# Mutations in a minibinder against listerin

The target is the fungal E3 ubiquitin-protein ligase listerin, possibly a single domain of it.

Target sequence: MELMNRPDIKQQLEENDNEFKVRTLKASNEVSATYFVDEESMQISIKLPSNFPLQQISVEGVQKFGVKDKQWRGWMFAIAAVIGTQNGNVVDALTVFKRNVNLHFEGVGDCVICYSIISVVDRSLPKKQCRTCKNKFHASCLYKWFRSSNSASCPLCRTVF

Starting binder sequence: SEEEIDEKEDIELMKLMIELQVKKYKDEDELLKAVDEGVENIFDDLSEERIKYHKFMHKAYAKKLFKEYKANN

The two are predicted to dock like this:
Amino acid sequence: MELMNRPDIKQQLEENDNEFKVRTLKASNEVSATYFVDEESMQISIKLPSNFPLQQISVEGVQKFGVKDKQWRGWMFAIAAVIGTQNGNVVDALTVFKRNVNLHFEGVGDCVICYSIISVVDRSLPKKQCRTCKNKFHASCLYKWFRSSNSASCPLCRTVF
Amino acid sequence: SEEEIDEKEDIELMKLMIELQVKKYKDEDELLKAVDEGVENIFDDLSEERIKYHKFMHKAYAKKLFKEYKANN
């Protein structure tokens, strides 16, 4: 109850960040947070049972993209631990989520083969790095580039990959 | 599993890289050194043990292709 009655939750977490939105649903004792990247989103929901801490909070990963399942599950565990074992409030938990997403995407540029951060083929991030120019590409995009160019060379610097 | 699916894609990428590069090396040892470096780059998110496994497997593939290429050229 008191964890959900923080009217400043939305204000603190959304400050100058049009890509991070928080919604409170008091009827279901639920707070959801959504982070937008391009046309995709990442969303979690935190549900606070009325008898907390007798019954544990639940953290649900509603929408995932651009992250491996093992990493995503680790984030959900860490977020739940903020409230369940670290004496944190809902704002602290959502701050952990926001920071994880920001760090995950920090410094991530477009794959210049497809001009997208998120692959339309497999929803992956550009992770295969040219050792020379340090640009990163999607694995599926590099595969198509190597096949079409008949060369294992970087699309940008032409150094052998 | 999810790791195995990602790894399959990276395996195919690495095999294609080897297929495209084998004819550019005069010396098998230079090819194998390049394969080791490529495996370290493509599979950089795996454990050291898994990278070592991929080095072994992809060098075996490269040796096979190098031998076949030199026999035909």

Every structure and binding outcome here is predicted by computation, and none is measured.

## Round 1: L20N

What does L20N, in the binder's first helix, do to the starting design?

Prediction: Computed binding goes down sharply. Binder L20 rests against target F146, N150, S151 and A152, whereas the asparagine variant cannot be placed reliably on the target. A polar amide is probably a poor substitute for leucine's hydrophobic surface beside the F146 ring. The starting design remains the baseline, the best design so far.

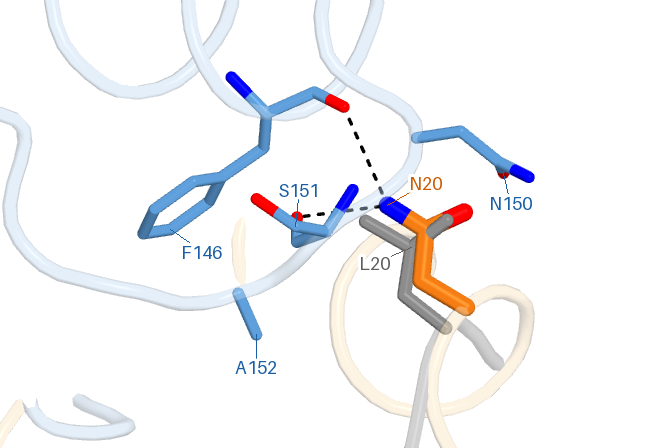
L20N beside target F146, N150, S151 and A152, with the old side chain in gray, the new one in orange and target residues in blue. In every panel, a dashed line is a polar contact in that particular model; the text follows the consensus of the predictions, so the two can differ.

## Round 2: N41F

How does the binder fare with N41F in its second helix?

Prediction: Predicted affinity is about the same. Binder N41 hydrogen-bonds to the backbone of target Q129 and leans on R131. Phenylalanine instead meets target K128, Q129, L142 and F161, and the binder shifts. Binder E37 loses its salt bridge to target R131, and binder Q21 leaves target A152 and V160. The new packing may simply offset these losses. The baseline keeps N41.

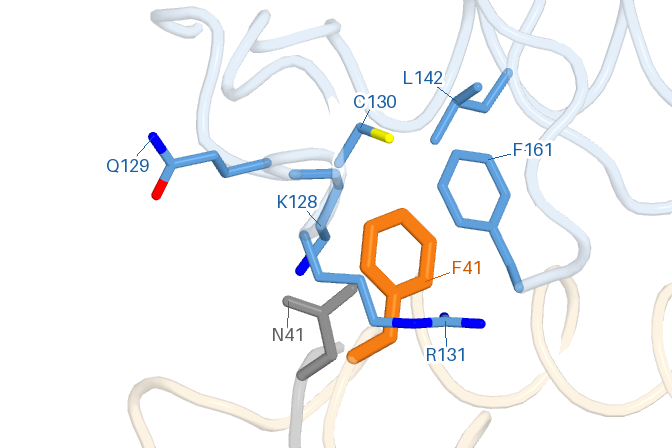
N41F with target K128, Q129, R131, L142 and F161.

## Round 3: L16P

What follows from L16P in the binder's first helix?

Prediction: The result is a large predicted loss. Binder L16 lies against Y143, F146 and R147 on a target helix, and with proline no dependable bound arrangement emerges. Proline has less reach and lacks the backbone NH needed for helical hydrogen bonding, so it may disturb both the contact and the binder's helix. L16 stays.

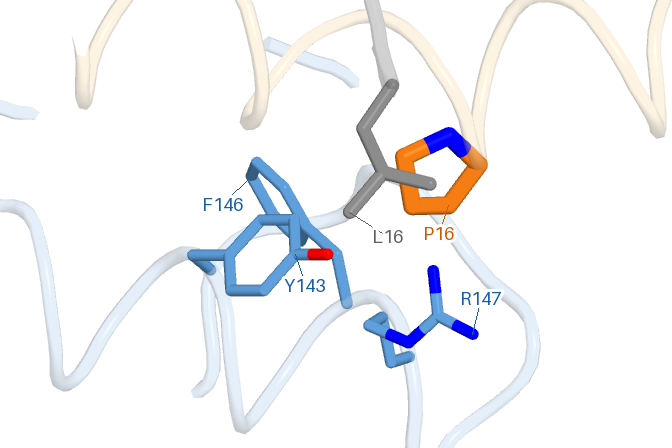
L16P with target Y143, F146 and R147.

## Round 4: M17Y

What is the effect of M17Y, one position further along that binder helix?

Prediction: Computed binding holds roughly level. Binder M17 touches target F146, A152 and F161. Tyrosine keeps A152 and F161 and adds a hydrogen bond to the F161 backbone, but gives up F146. Binder Q21 also parts from target A152 and V160. The trade appears to be even, and the baseline retains methionine.

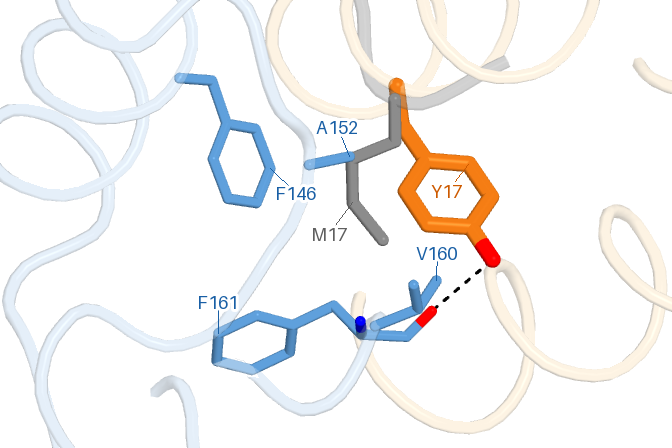
M17Y with target F146, A152, V160 and F161.

## Round 5: K23L

How does K23L, in the binder's first helix, compare with the baseline?

Prediction: The predicted effect is neutral. Neither lysine nor leucine makes lasting contact with the target from here, which probably explains why exchanging a charge for a hydrophobic group matters so little. The mutation is not carried forward.

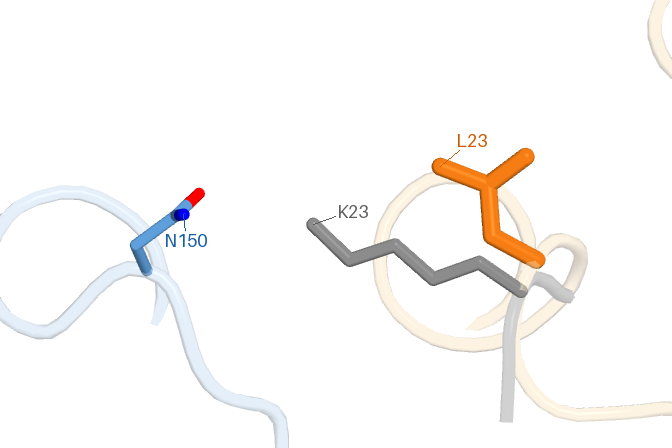
K23L with target N150.

## Round 6: L20A

What happens with L20A in the binder's first helix?

Prediction: This mutation is expected to hurt badly. Leucine's fit against target F146, N150, S151 and A152 gives way to a complex too uncertain to interpret. Alanine is nonpolar and suits a helix, so the likely problem is that its methyl group cannot cover the patch. Together with L20N, this suggests a need for hydrophobic bulk. The baseline is unchanged.

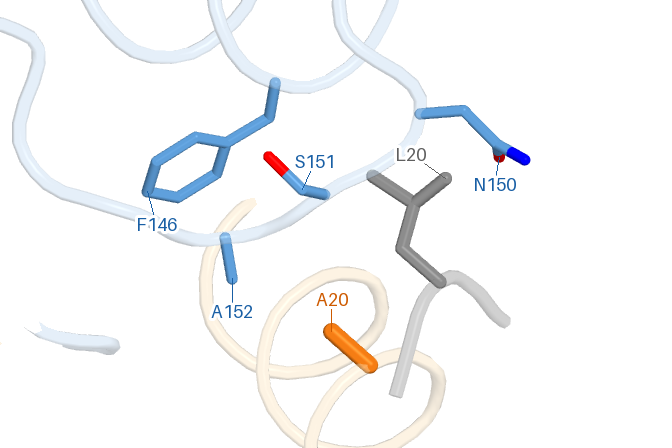
L20A with target F146, N150, S151 and A152.

## Round 7: D6E

What does D6E do near the start of the binder's first helix?

Prediction: Computed binding goes up. Binder D6 has no consistent partner on the target, while E6 forms a salt bridge with target K127. The charge is the same, so glutamate's extra methylene plausibly supplies the reach. Elsewhere, binder E9 comes to rest against target D122, and binder Q21 loses touch with target V160. D6E joins the baseline.

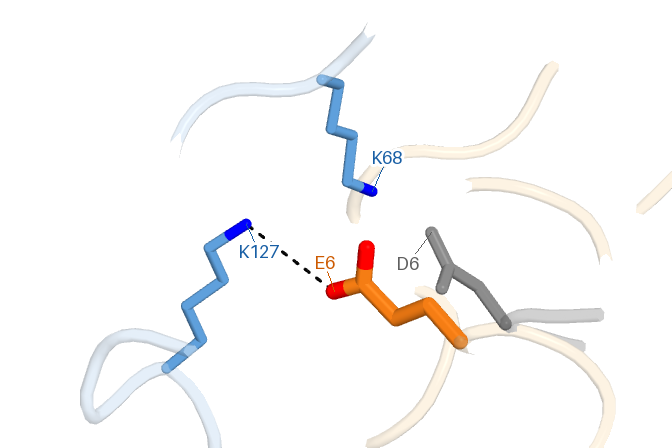
D6E with target K68 and K127.

## Round 8: L16F

How does the binder respond to L16F in its first helix?

Prediction: Predicted affinity is much lower. Phenylalanine meets target Y143, F146 and R147 just as leucine does, and the only contact lost is between binder E9 and target D122. These contacts do not explain so large a drop, though the rigid ring may fit less well than a branched side chain. The baseline keeps L16.

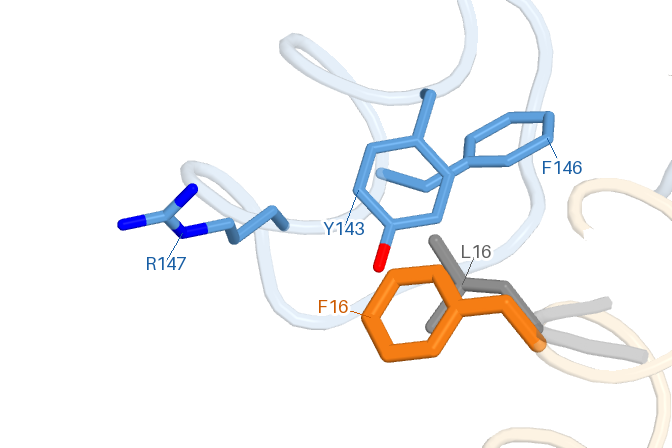
L16F with target Y143, F146 and R147.

## Round 9: D45E

What comes of D45E, in a binder loop?

Prediction: Essentially no change in binding is predicted. Binder D45 touches target K68 and forms a salt bridge with it, and glutamate transfers both interactions to target K127. Binder Q21 regains target V160, while binder E9 loses its packing against target D122. One lysine partner seems about as useful as the other. D45 is retained.

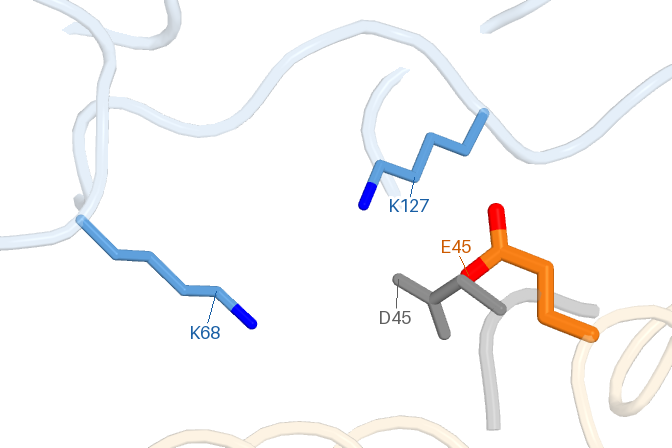
D45E with target K68 and K127.

## Round 10: E12F

What is the outcome of E12F in the binder's first helix?

Prediction: The predicted effect is negative. Binder E12 only grazes target Y143, and phenylalanine does no more. Binder Q21 picks up target V160 as binder E9 eases off target D122. The contacts offer no clear cause, although leaving a hydrophobic ring without a close partner could be unfavorable. The mutation is dropped.

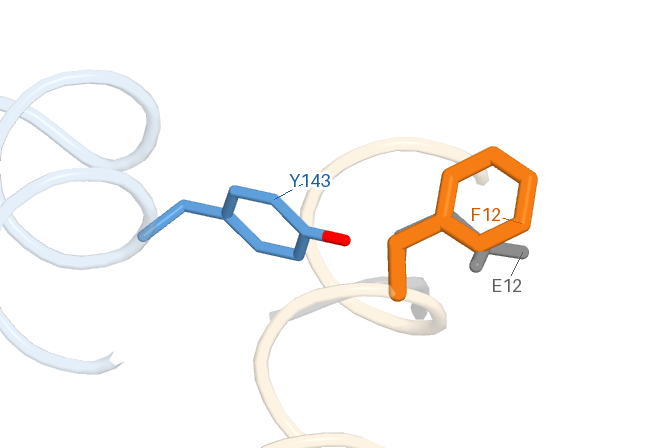
E12F with target Y143.

## Round 11: D10L

How does the design fare with D10L in the binder's first helix?

Prediction: Computed binding stays about where it is. The salt bridge from binder D10 to target K128 becomes a nonpolar contact with the same lysine. Binder D44 now pairs with that lysine's charge, which may compensate, and binder Q21 reaches target V160. The baseline continues with D10.

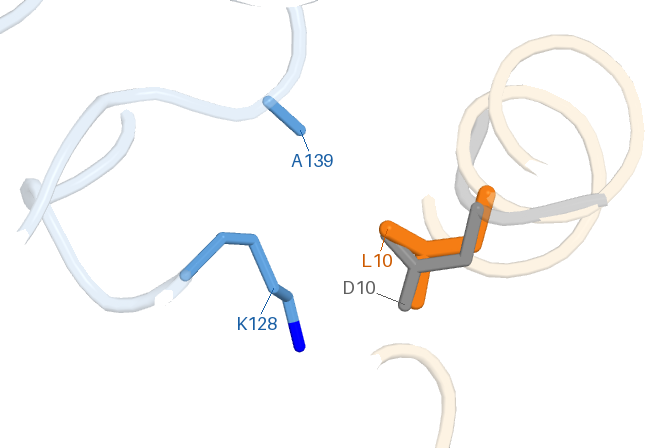
D10L with target K128 and A139.

## Round 12: E9Q

What does E9Q, in the binder's first helix, do to binding?

Prediction: It is expected neither to help nor to hurt. Binder E9 sits against target D122, putting like charges close together. Glutamine keeps the contact and replaces the apparent repulsion with a hydrogen bond. That sounds favorable, but the level outcome suggests that relieving this mismatch is not enough by itself. E9Q is not adopted.

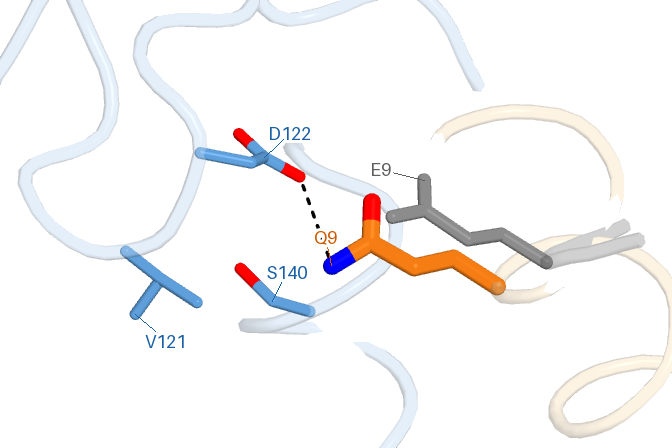
E9Q with target V121, D122 and S140.

## Round 13: L13Y

What happens when the binder's first helix carries L13Y?

Prediction: A steep loss of binding is predicted. Binder L13 nestles among target A139, L142, Y143 and F146, a largely hydrophobic surface. The tyrosine variant has no trustworthy placement, so its contacts are unknown. Its long ring and polar hydroxyl are probably hard to accommodate where leucine fits. L13 remains in the baseline.

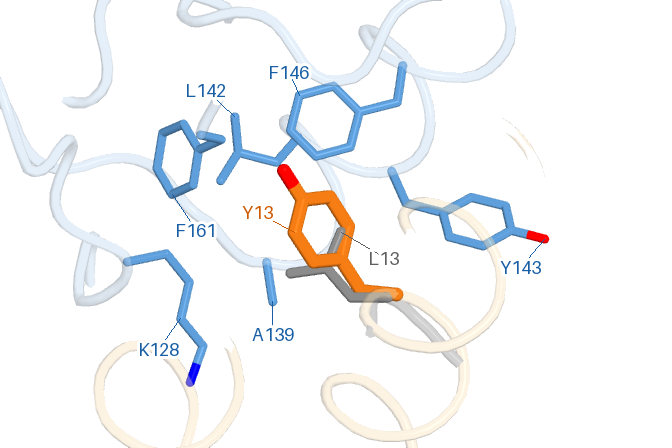
L13Y, with the variant overlaid on the earlier design's pose, beside target K128, A139, L142, Y143, F146 and F161.

## Round 14: L20Y

How does L20Y, in the binder's first helix, compare with the baseline?

Prediction: Predicted affinity is lower. Tyrosine keeps leucine's contacts with target F146, N150 and S151, but not A152. Binder K24 and I42 gain contact with target V160 and F161, respectively. Meanwhile, binder E9 and Q21 stop resting on target D122 and A152, and binder E37 loses its salt bridge to target R131. The ring may supply some of the hydrophobic bulk that asparagine and alanine lack, yet fit less neatly than leucine. L20 stays.

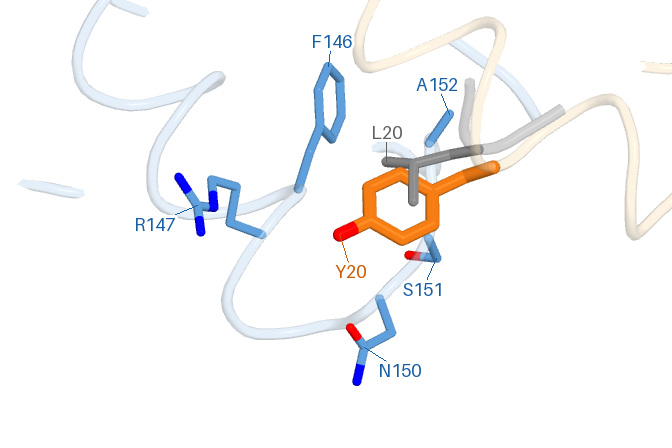
L20Y with target F146, R147, N150, S151 and A152.

## Round 15: L16H

What is the effect of L16H in the binder's first helix?

Prediction: Computed binding falls a long way. Leucine covers target Y143, F146 and R147, but with histidine the binder's position on the target is uncertain. Polarity may contribute, though nonpolar phenylalanine also fares poorly, which points to leucine's shape as an important feature. The baseline stands.

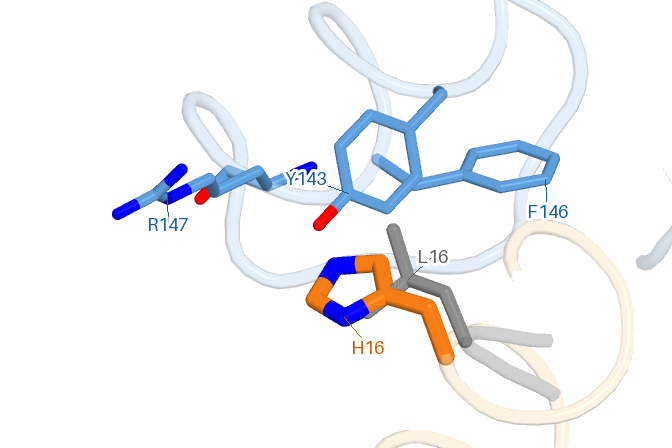
L16H with target Y143, F146 and R147.

## Round 16: L16P

What does L16P do now that the binder's first helix also carries D6E?

Prediction: The predicted effect is again strongly negative. As in round 3, replacing the leucine that meets target Y143, F146 and R147 leaves no credible model of the complex. D6E evidently cannot make up for the likely loss of packing and strain on the helix. L16 is kept.

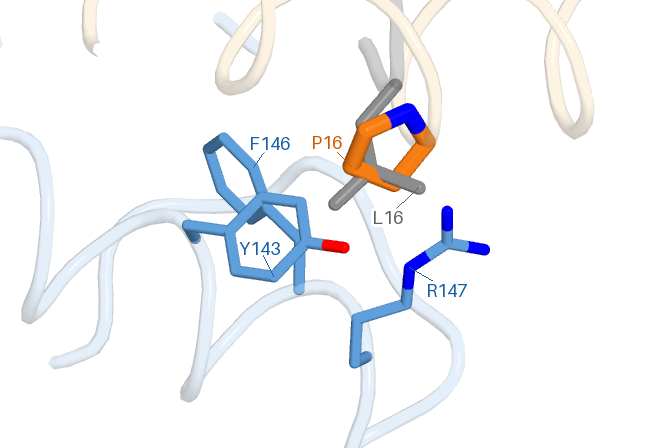
L16P with target Y143, F146 and R147.

## Round 17: E9M

How does the binder respond to E9M in its first helix?

Prediction: The result is a large predicted gain. Binder E9 lies beside the like-charged target D122, whereas methionine settles against target A139, S140 and Y143. Its flexible, nonpolar chain seems to extend the hydrophobic face formed by binder L13 and L16. Since E9Q removes the charge without a predicted benefit, the new packing is the likelier cause. E9M joins D6E in the baseline.

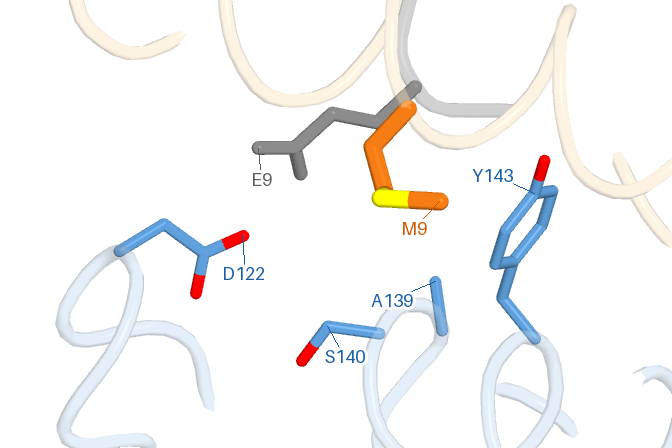
E9M with target D122, A139, S140 and Y143.

## Round 18: D10Y

What follows from D10Y in the binder's first helix?

Prediction: The mutation is expected to hurt. Tyrosine replaces the salt bridge to target K128 with a hydrogen bond and lies against target K128 and A139. New salt bridges also link binder D44 to target K128, and binder D45 to target K127 and K128. These added contacts leave the loss unexplained. Leucine is tolerated here on an earlier baseline, so tyrosine's bulk may matter more than the missing charge. D10 stays.

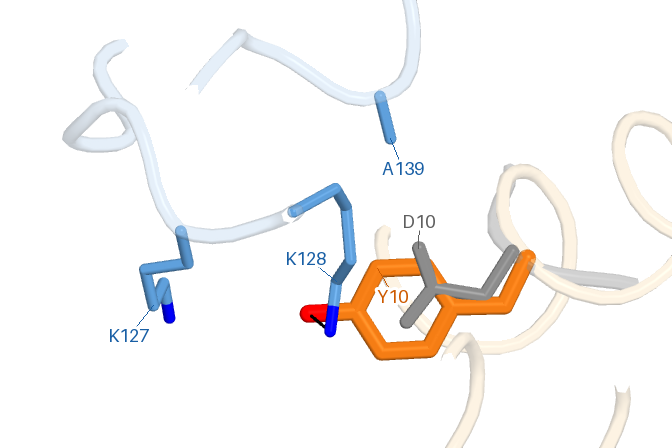
D10Y with target K127, K128 and A139.

## The design with D6E and E9M

The best design overall carries D6E and E9M. Its predicted affinity is much higher than that of the starting design, and its interface is modelled with confidence.

Final binder sequence: SEEEIEEKMDIELMKLMIELQVKKYKDEDELLKAVDEGVENIFDDLSEERIKYHKFMHKAYAKKLFKEYKANN

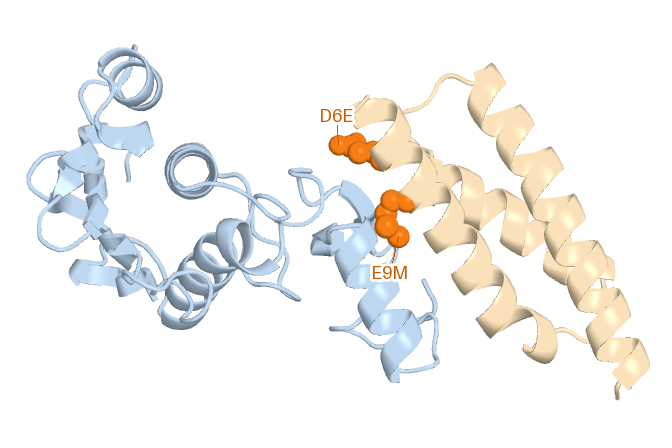
The whole final complex, with the target in pale blue, the binder in pale orange and the side chains changed by D6E and E9M as orange spheres.

## What does this target want from a binder?

The predictions favor a hydrophobic stripe along the binder's first helix, made of M9, L13, L16, M17 and L20. It covers the target helix around A139, Y143 and F146 and extends to target A152 and F161. Leucine is preferred over every alternative tried at binder positions 13, 16 and 20. Position 9 does best with flexible, nonpolar methionine, while position 17 accepts either methionine or tyrosine.

Around this stripe, the predictions favor an acidic side chain at binder position 6 that is long enough to reach target K127. Binder D10 and E37 form salt bridges with target K128 and R131, and binder N41 and I42 make hydrogen bonds with target Q129 and K128, respectively. Parts of this polar rim appear exchangeable, since D10L, N41F and D45E each leave computed binding about level.

The predictions argue against proline or the rings of phenylalanine and histidine at binder position 16, small or polar side chains at 20, tyrosine at 10, 13 or 20, and phenylalanine at 12. They favor adding hydrophobic surface where it can lie against the target helix, with the central leucines left intact.